Researcher: The target is the bacterial molybdopterin synthase sulfur carrier subunit.

Target sequence: MPSHRVLLFATLRDLAGQESVNVHLPAEATVGQLRRALAEQYPALTPYLDTAIIAVNHAFTTDDTPIHPEDEIAAFPPVSGG

Starting nanobody sequence: QVQLQESGGGLVQAGGSLRLSCAASGRTDSISNYGWFRQAPGTEREFVAAINARDGDTYYADSVKGRFTISIDKAKNTVYLQMNSLKPEDTAVYYCAALTLYSPRHMQLYWGQGTQVTVSS

Predicted structure:
Amino acid sequence: MPSHRVLLFATLRDLAGQESVNVHLPAEATVGQLRRALAEQYPALTPYLDTAIIAVNHAFTTDDTPIHPEDEIAAFPPVSGG
Amino acid sequence: QVQLQESGGGLVQAGGSLRLSCAASGRTDSISNYGWFRQAPGTEREFVAAINARDGDTYYADSVKGRFTISIDKAKNTVYLQMNSLKPEDTAVYYCAALTLYSPRHMQLYWGQGTQVTVSS
């Protein structure tokens, strides 16, 4: 399976202990599948993954948004207030 | 380096309309995407709408399609959310969000303080 690189920010980066992770998914997958695969392959991130803000190629997404191996994917934890 | 200030929230009867504004300041030339999210008490913040800052392409959560319109006034660095046909289920604090791209692999997510929208039956 192709590897999708996910940049991690803030608390997600701290929990993973690294700036990015590689997630194994089919070449034609969705953001929703990415969330599930992140939880399975990096369990330390699980507390934040359901609510994480996932950006693909510098745009906000929904869970139905398609992703590809060369996409720039970023994950941010949600924040309360400002 | 980016600040976002929402306005336009308030109390409105079901079926009514409101327009939210989000004024961006700071390094606004670095913003690639604006979005609106909302959060009701006891729930997680959820996506509502987004607009690409360069080409103006828009997209929406299914729950608001056909009722809400996101737009941008680039000269004012202001993003709007026109909310029509409001339902009690739309009651939430609405947050403006901005994604910036400062350099390859250097992105930041900024949030406003939020503006309350309350829809009464």
């Amino acid at each position: 399976m192709p590897s999708h690189r996910v940049l991690l920010f803030a608390t997600l980066r701290d929990l993973a202990g690294q700036e990015s992770v590689n997630v194994h998914l089919p070449a034609e997958a969705t953001v929703g599948q990415l969330r599930r695969a992140l939880a399975e392959q990096y369990p330390a991130l699980t507390p934040y993954l359901d609510t994480a803000i996932i950006a693909v190629n510098h745009a906000f997404t929904t869970d139905d948004t398609p992703i590809h191996p060369e996409d720039e994917i970023a994950a941010f934890p949600p924040v309360s207030g400002g | 380096q980016v600040q976002l200030q929402e306005s336009g929230g308030g109390l409105v009867q079901a079926g009514g309309s409101l327009r939210l504004s989000c004024a961006a300041s700071g390094r606004t030339d670095s913003i690639s995407n604006y979005g609106w999210f909302r959060q009701a008490p006891g729930t997680e913040r959820e996506f509502v709408a987004a607009i690409n800052a360069r080409d103006g392409d828009t997209y929406y959560a299914d729950s608001v399609k056909g009722r809400f319109t996101i737009s941008i006034d680039k000269a004012k660095n202001t993003v709007y959310l026109q909310m029509n046909s409001l339902k009690p289920e739309d009651t939430a604090v609405y947050y403006c969000a901005a994604l910036t791209l400062y350099s390859p692999r250097h992105m930041q997510l900024y949030w406003g303080q939020g503006t309350q929208v309350t829809v009464s039956s």

Modeller: Every structure and every effect on binding discussed here comes from computation, not from measurement.

Researcher: What does M107L, in the binder's CDR3, do?

Modeller: It is predicted to be neutral, so the starting sequence remains the running best. Methionine lies against the target's Phe9, His58, Glu72 and Ala74. The shorter, branched leucine keeps His58, gives up the others and picks up Phe76, an exchange that seems to even out.

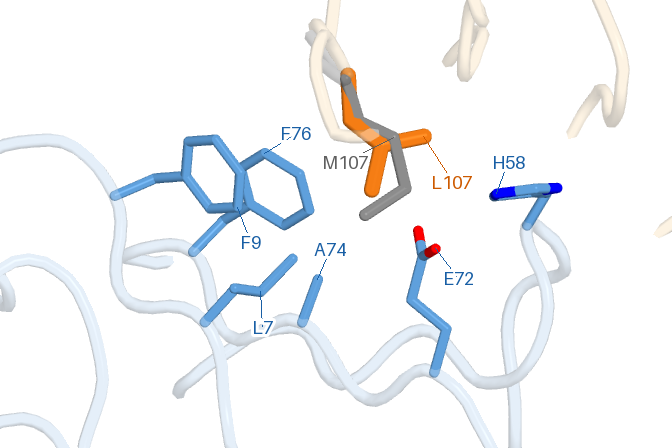
M107L near the target's Phe9, His58, Glu72, Ala74 and Phe76, with the old side chain gray, the new one orange and target residues blue. In every panel, a dashed line is a polar contact in that particular model; the text counts only contacts that most of the models share.

Researcher: And L99R, in the same loop?

Modeller: The modelled interface deteriorates sharply. The binder's Leu99 sits among the target's His58, Ala59, Phe60 and Phe76, whereas with arginine there is no reliable placement of the binder. A long, charged side chain probably suits this largely aromatic patch poorly.

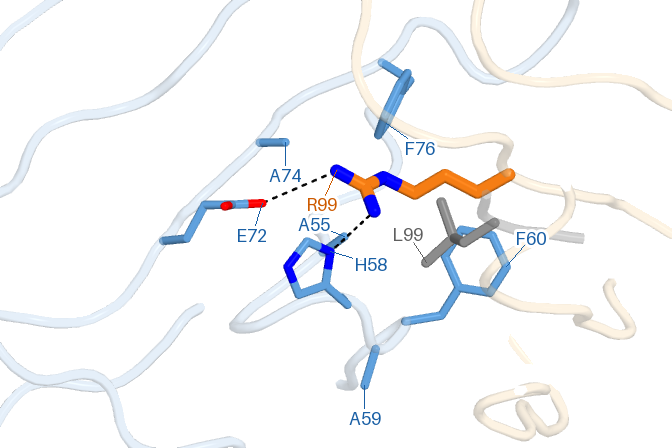
L99R beside the target's His58, Ala59, Phe60 and Phe76.

Researcher: How does L109G, further along CDR3, fare?

Modeller: That design is far less likely to bind, by the model. Leucine covers the target's hydrophobic Ile53, Phe60 and Phe76, and with glycine the arrangement of the complex becomes uncertain. Removing the side chain presumably uncovers that surface and may also loosen the loop.

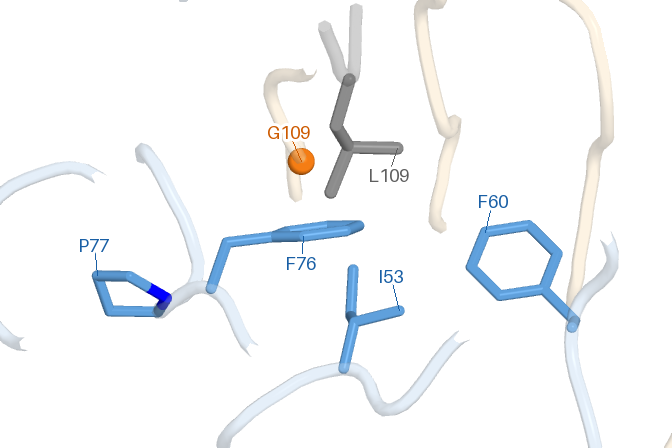
L109G with the target's Ile53, Phe60, Phe76 and Pro77.

Researcher: What about L101V, also in CDR3?

Modeller: The modelled interface improves, and this design becomes the running best. Valine rests against the target's His58 just as leucine does, while the binder's Leu99 loses touch with the target's Ala59. A more compact nonpolar group may fit better beside the histidine ring, but the contacts alone do not explain the gain.

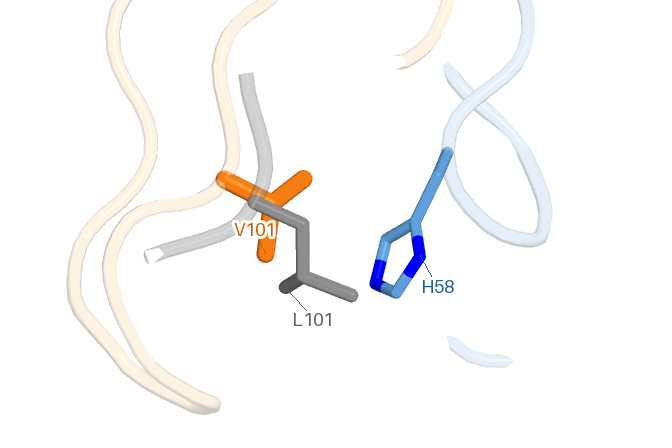
L101V next to the target's His58.

Researcher: With Val101 carried forward, what does N33D in CDR1 do?

Modeller: The replacement is predicted to be neutral and is not kept. Like asparagine, aspartate contacts the target's Ala59 and Phe60 and hydrogen bonds to the Phe60 backbone, so the shared shape may matter more than the charge. Elsewhere, the binder's Trp111 reaches the target's Pro78, and the binder's Met107 leaves the target's Glu72.

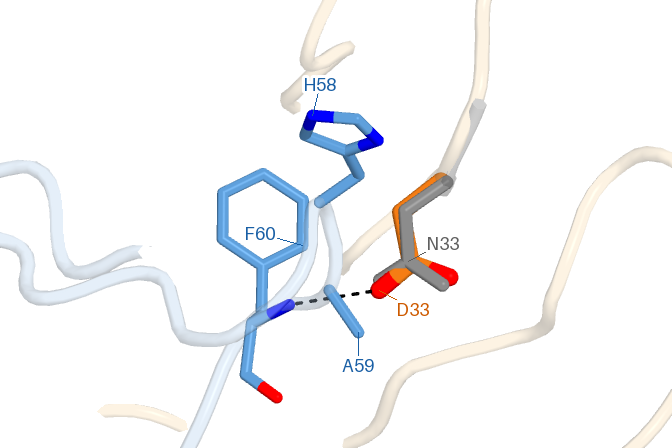
N33D alongside the target's His58, Ala59 and Phe60.

Researcher: What happens with A50Y in CDR2?

Modeller: It is predicted to impair binding. Alanine simply touches the target's Phe60. Tyrosine keeps that contact, hydrogen bonds to the Phe60 backbone and reaches the target's Thr61, while the binder's Asn33 gains a hydrogen bond to the target's His58 backbone. These additions do not account for the result, though fitting a large ring into an alanine's space may carry a cost.

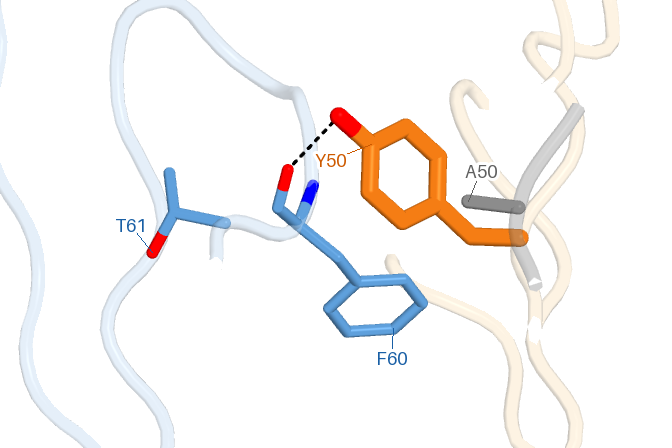
A50Y with the target's Phe60 and Thr61.

Researcher: Back in CDR3, how does L109P compare with the running best?

Modeller: It is predicted to be deleterious. Proline holds on to the target's Phe76 but lacks leucine's contacts with Ile53 and Phe60, and the binder's Ala50 also parts from Phe60. The binder's framework makes new contacts with the target's Asp50 and Thr61, which apparently do not make up for the lost hydrophobic cover.

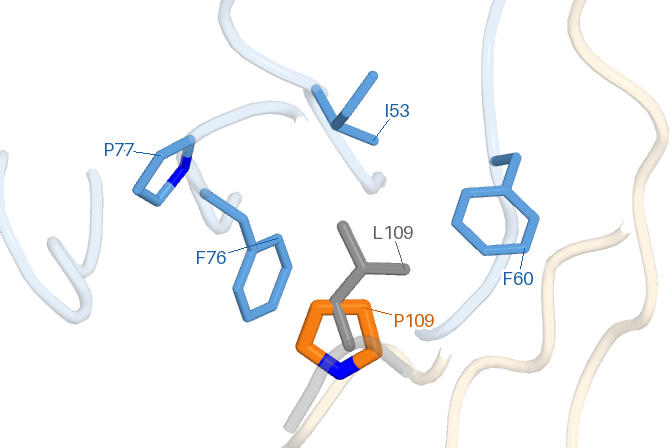
L109P near the target's Ile53, Phe60 and Phe76.

Researcher: And L109Y?

Modeller: Tyrosine is predicted to impair binding severely. No trustworthy bound arrangement emerges, so its contacts cannot be described. Its rigid ring and hydroxyl may be too bulky for the space that leucine fills between the target's Ile53, Phe60 and Phe76.

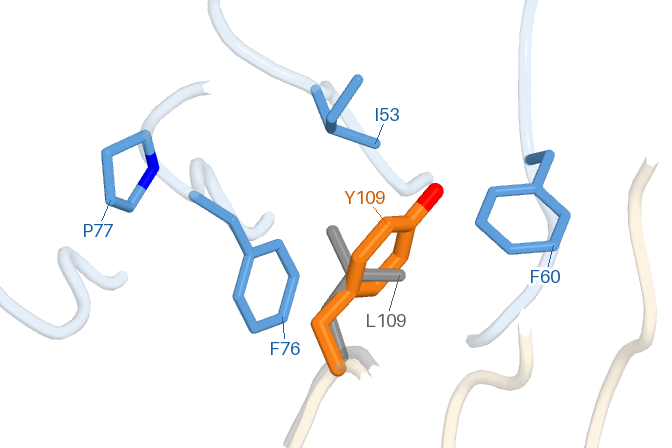
L109Y beside the target's Ile53, Phe60 and Phe76.

Researcher: What does a negative charge there, L109E, do?

Modeller: By the model, this design is much less likely to bind, and the binder has no well-defined position on the target. A carboxylate is costly to take out of water, and the nonpolar target residues around the original leucine probably offer little in return.

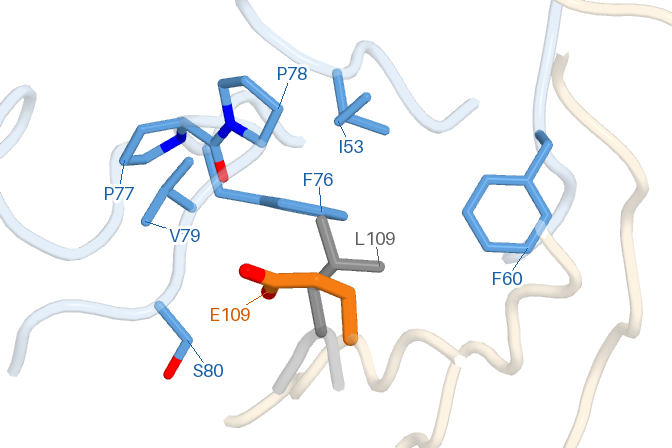
L109E with the target's Ile53, Phe60 and the stretch from Phe76 to Ser80.

Researcher: How about P104K, in the middle of CDR3?

Modeller: The modelled interface is essentially unchanged, and proline stays. Either residue only grazes the target's Leu7 and Glu72. Lysine could in principle pair with that glutamate, but no salt bridge appears, and the position seems too peripheral for this replacement to matter.

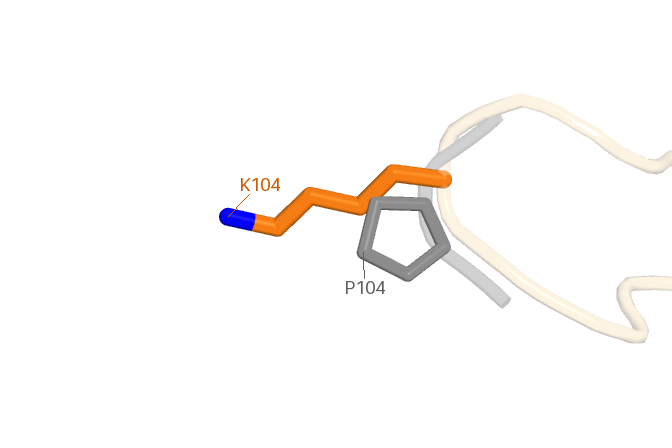
P104K, with no target residue close enough to be drawn.

Researcher: What does L109G give now that the binder carries Val101?

Modeller: It is again predicted to be strongly deleterious. Without leucine against the target's Ile53, Phe60 and Phe76, the complex cannot be modelled with confidence. Valine at binder position 101 does not appear to lessen the need for that side chain.

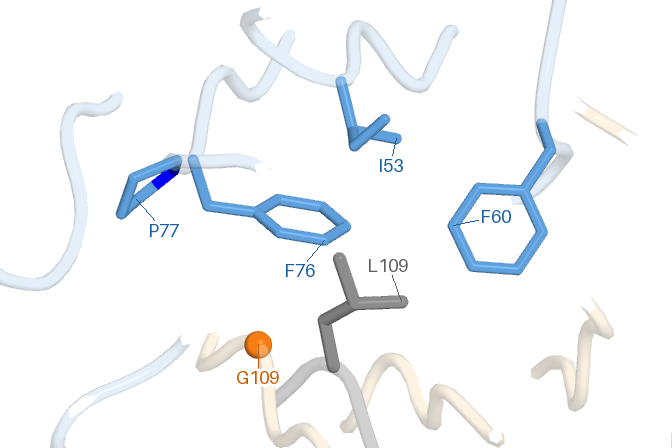
L109G near the target's Ile53, Phe60, Phe76 and Pro77.

Researcher: And M107L on this same background?

Modeller: Here it is predicted to be beneficial, and the running best now carries L101V/M107L. In this background methionine touches the target's Phe9, His58, Glu72, Ala74 and Phe76, while leucine confines itself to Phe9 and Phe76. On the starting sequence, where the replacement is neutral, leucine misses Phe9. Sitting against both aromatic rings may be what makes the difference, so a replacement's value can depend on the rest of its loop.

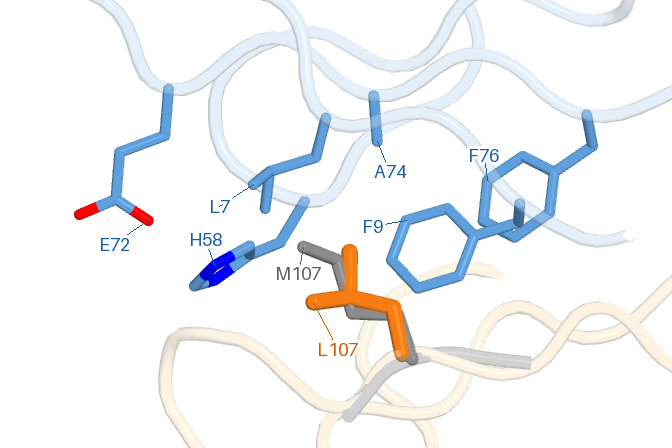
M107L among the target's Phe9, His58, Glu72, Ala74 and Phe76.

Researcher: Starting from L101V/M107L, what does V101T do?

Modeller: The modelled interface deteriorates greatly. Threonine still meets the target's His58, as valine does, but the binder's Leu99 loses that histidine and the binder's Leu107 gains it. Threonine is nearly valine's shape, with a hydroxyl in place of a methyl. This suggests that the position needs nonpolar character, and that polarity here may disturb how CDR3 settles around the histidine.

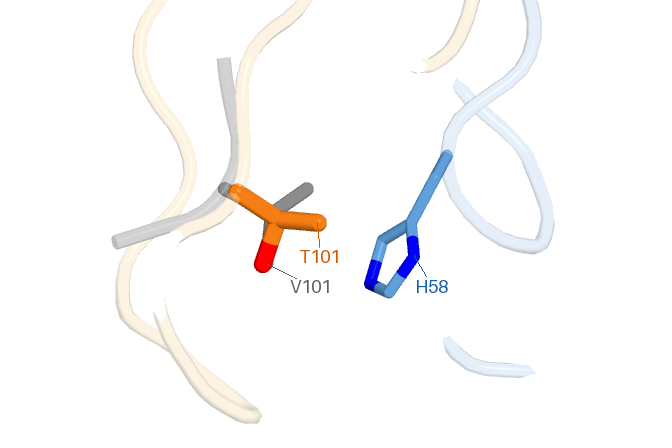
V101T beside the target's His58.

Researcher: How does L99Y turn out?

Modeller: It is predicted to impair binding substantially. Tyrosine retains leucine's contacts with the target's His58, Phe60 and Phe76 and adds Ala55, and the binder's Arg105 is no longer close to the target's like-charged Arg5. None of that explains the loss. Since both arginine and tyrosine fare badly at binder position 99, the site may not tolerate side chains larger and more polar than leucine.

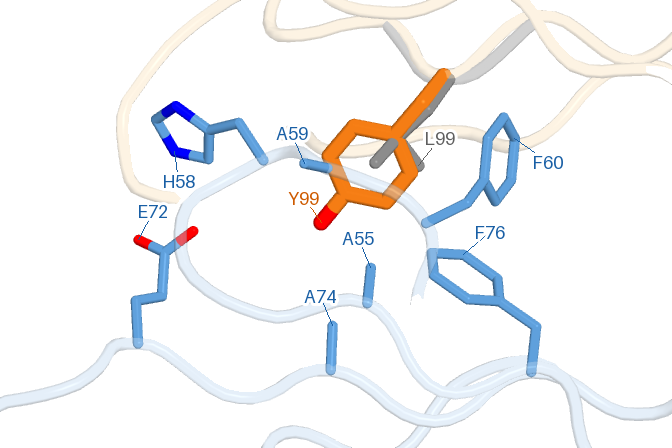
L99Y with the target's Ala55, His58, Phe60 and Phe76.

Researcher: What about R105T, in CDR3?

Modeller: That design is about as likely to bind as the running best, by the model, and arginine stays. Threonine removes the positive charge near the target's Arg5 and only brushes the target's Leu7, Phe9 and Arg13. The repulsion may be weak to begin with, perhaps because water screens it.

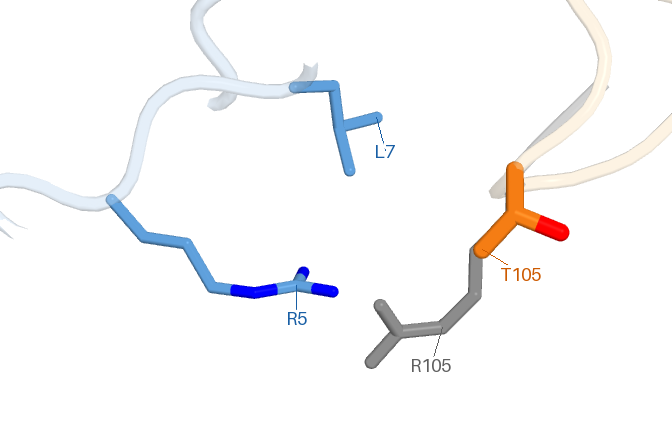
R105T near the target's Arg5 and Leu7.

Researcher: And Y34F, in CDR1?

Modeller: This replacement is predicted to be neutral and is not carried forward. Both rings make only marginal contact with the target's Phe60, so the hydroxyl seems to contribute little. A hydrogen bond appears between the binder's Trp111 and the backbone of the target's Pro78, without evident benefit.

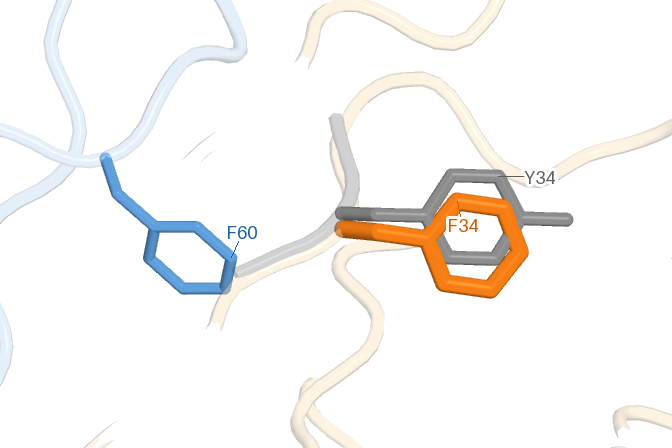
Y34F with the target's Phe60.

Researcher: What is the effect of L107E?

Modeller: The modelled interface deteriorates. Glutamate keeps leucine's contacts with the target's Phe9 and Phe76 and adds His58, but it brings a negative charge close to the target's Glu72. That repulsion, along with the cost of placing a charge against nonpolar rings, is a plausible cause.

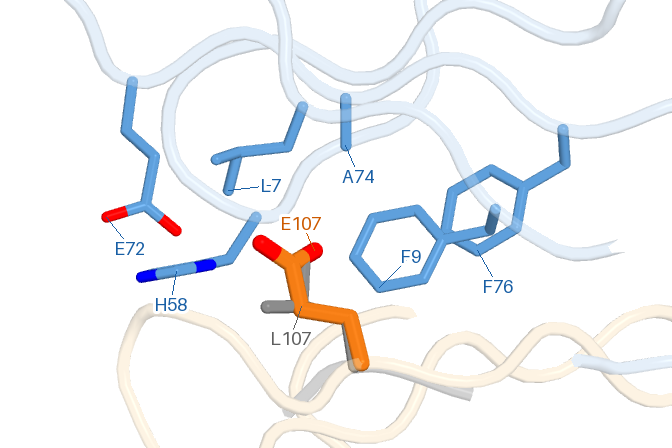
L107E beside the target's Phe9, His58, Glu72 and Phe76.

Researcher: And leucine's isomer there, L107I?

Modeller: Isoleucine makes the design less likely to bind, by the model. It touches the target's Phe76 but loses Phe9, while the binder's Leu99 gains the target's Ala55. The isomers are similarly hydrophobic, so shape is the likelier explanation: branching closer to the backbone may keep isoleucine from meeting both rings.

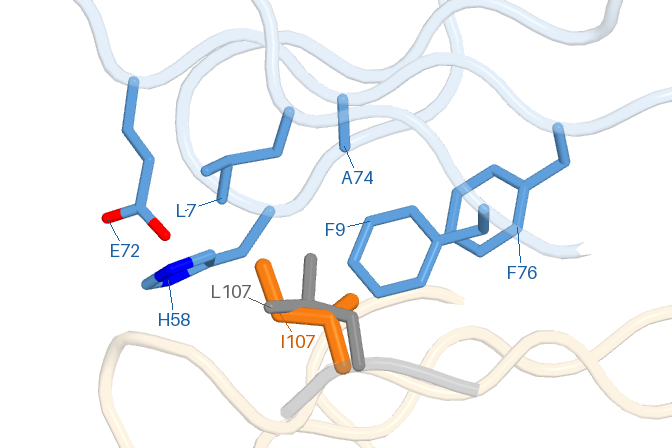
L107I with the target's Phe9, His58, Ala74 and Phe76.

Researcher: How does L109F fare?

Modeller: It is predicted to be highly deleterious. Phenylalanine meets the target's Ile53, Phe60 and Phe76, just as leucine does, but the surroundings change. The binder's Phe37 and Phe47 both lose the target's Phe60, and the binder's Asn33 trades its hydrogen bond to the Phe60 backbone for one to the target's His58 backbone. The binder's Trp111 gains the target's Pro78. The larger ring may be prying Phe60 away from its other partners.

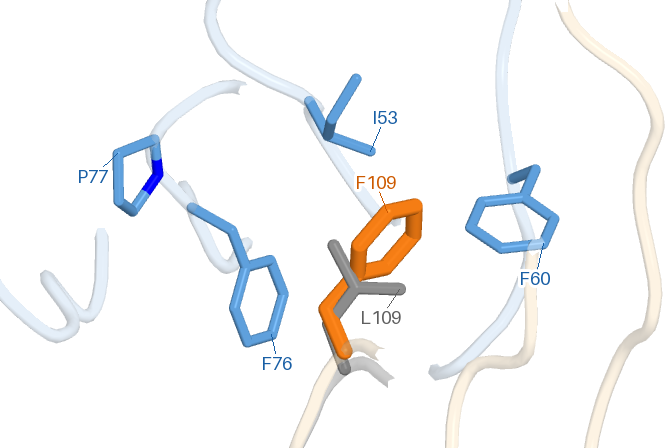
L109F among the target's Ile53, Phe60, Phe76 and Pro77.

Researcher: Which design is best overall?

Modeller: The one carrying L101V/M107L, which by the model is far more likely to bind than the starting nanobody.

Its sequence: QVQLQESGGGLVQAGGSLRLSCAASGRTDSISNYGWFRQAPGTEREFVAAINARDGDTYYADSVKGRFTISIDKAKNTVYLQMNSLKPEDTAVYYCAALTVYSPRHLQLYWGQGTQVTVSS

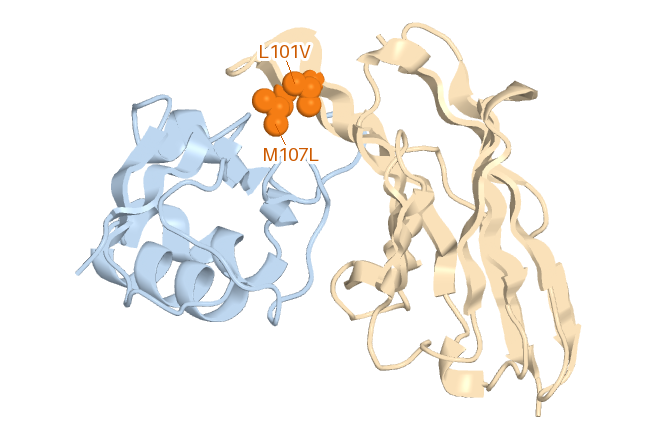
The whole final complex, with the target pale blue, the binder pale orange and the side chains changed by L101V/M107L as orange spheres.

Researcher: What does this target want from a binder?

Modeller: The predictions favor closely fitted nonpolar side chains over the target's Ile53, Phe60 and Phe76, extending to His58 and Phe9. The target's Phe60 is the hub, surrounded by the binder's Asn33, Phe37, Phe47, Ala50, Ala97, Leu99 and Leu109, so the framework contributes alongside the loops. The binder's Ser32 and Asn33 add hydrogen bonds to the target's backbone at His58 and Phe60 respectively, and aspartate serves about as well at position 33.

In the binder's CDR3, they favor leucine at 99 and 109 over every alternative tried, a small nonpolar valine at 101 and, with that valine present, leucine at 107 against the target's Phe9 and Phe76. Binder positions 34, 104 and 105 tolerate the replacements tried but gain nothing from them.

They disfavor charge at binder positions 99, 107 and 109, a hydroxyl at 101, isoleucine at 107, aromatic bulk at 50, 99 and 109, and glycine or proline at 109. On this surface, predicted binding depends more on the size, shape and nonpolar character of each side chain than on adding contacts.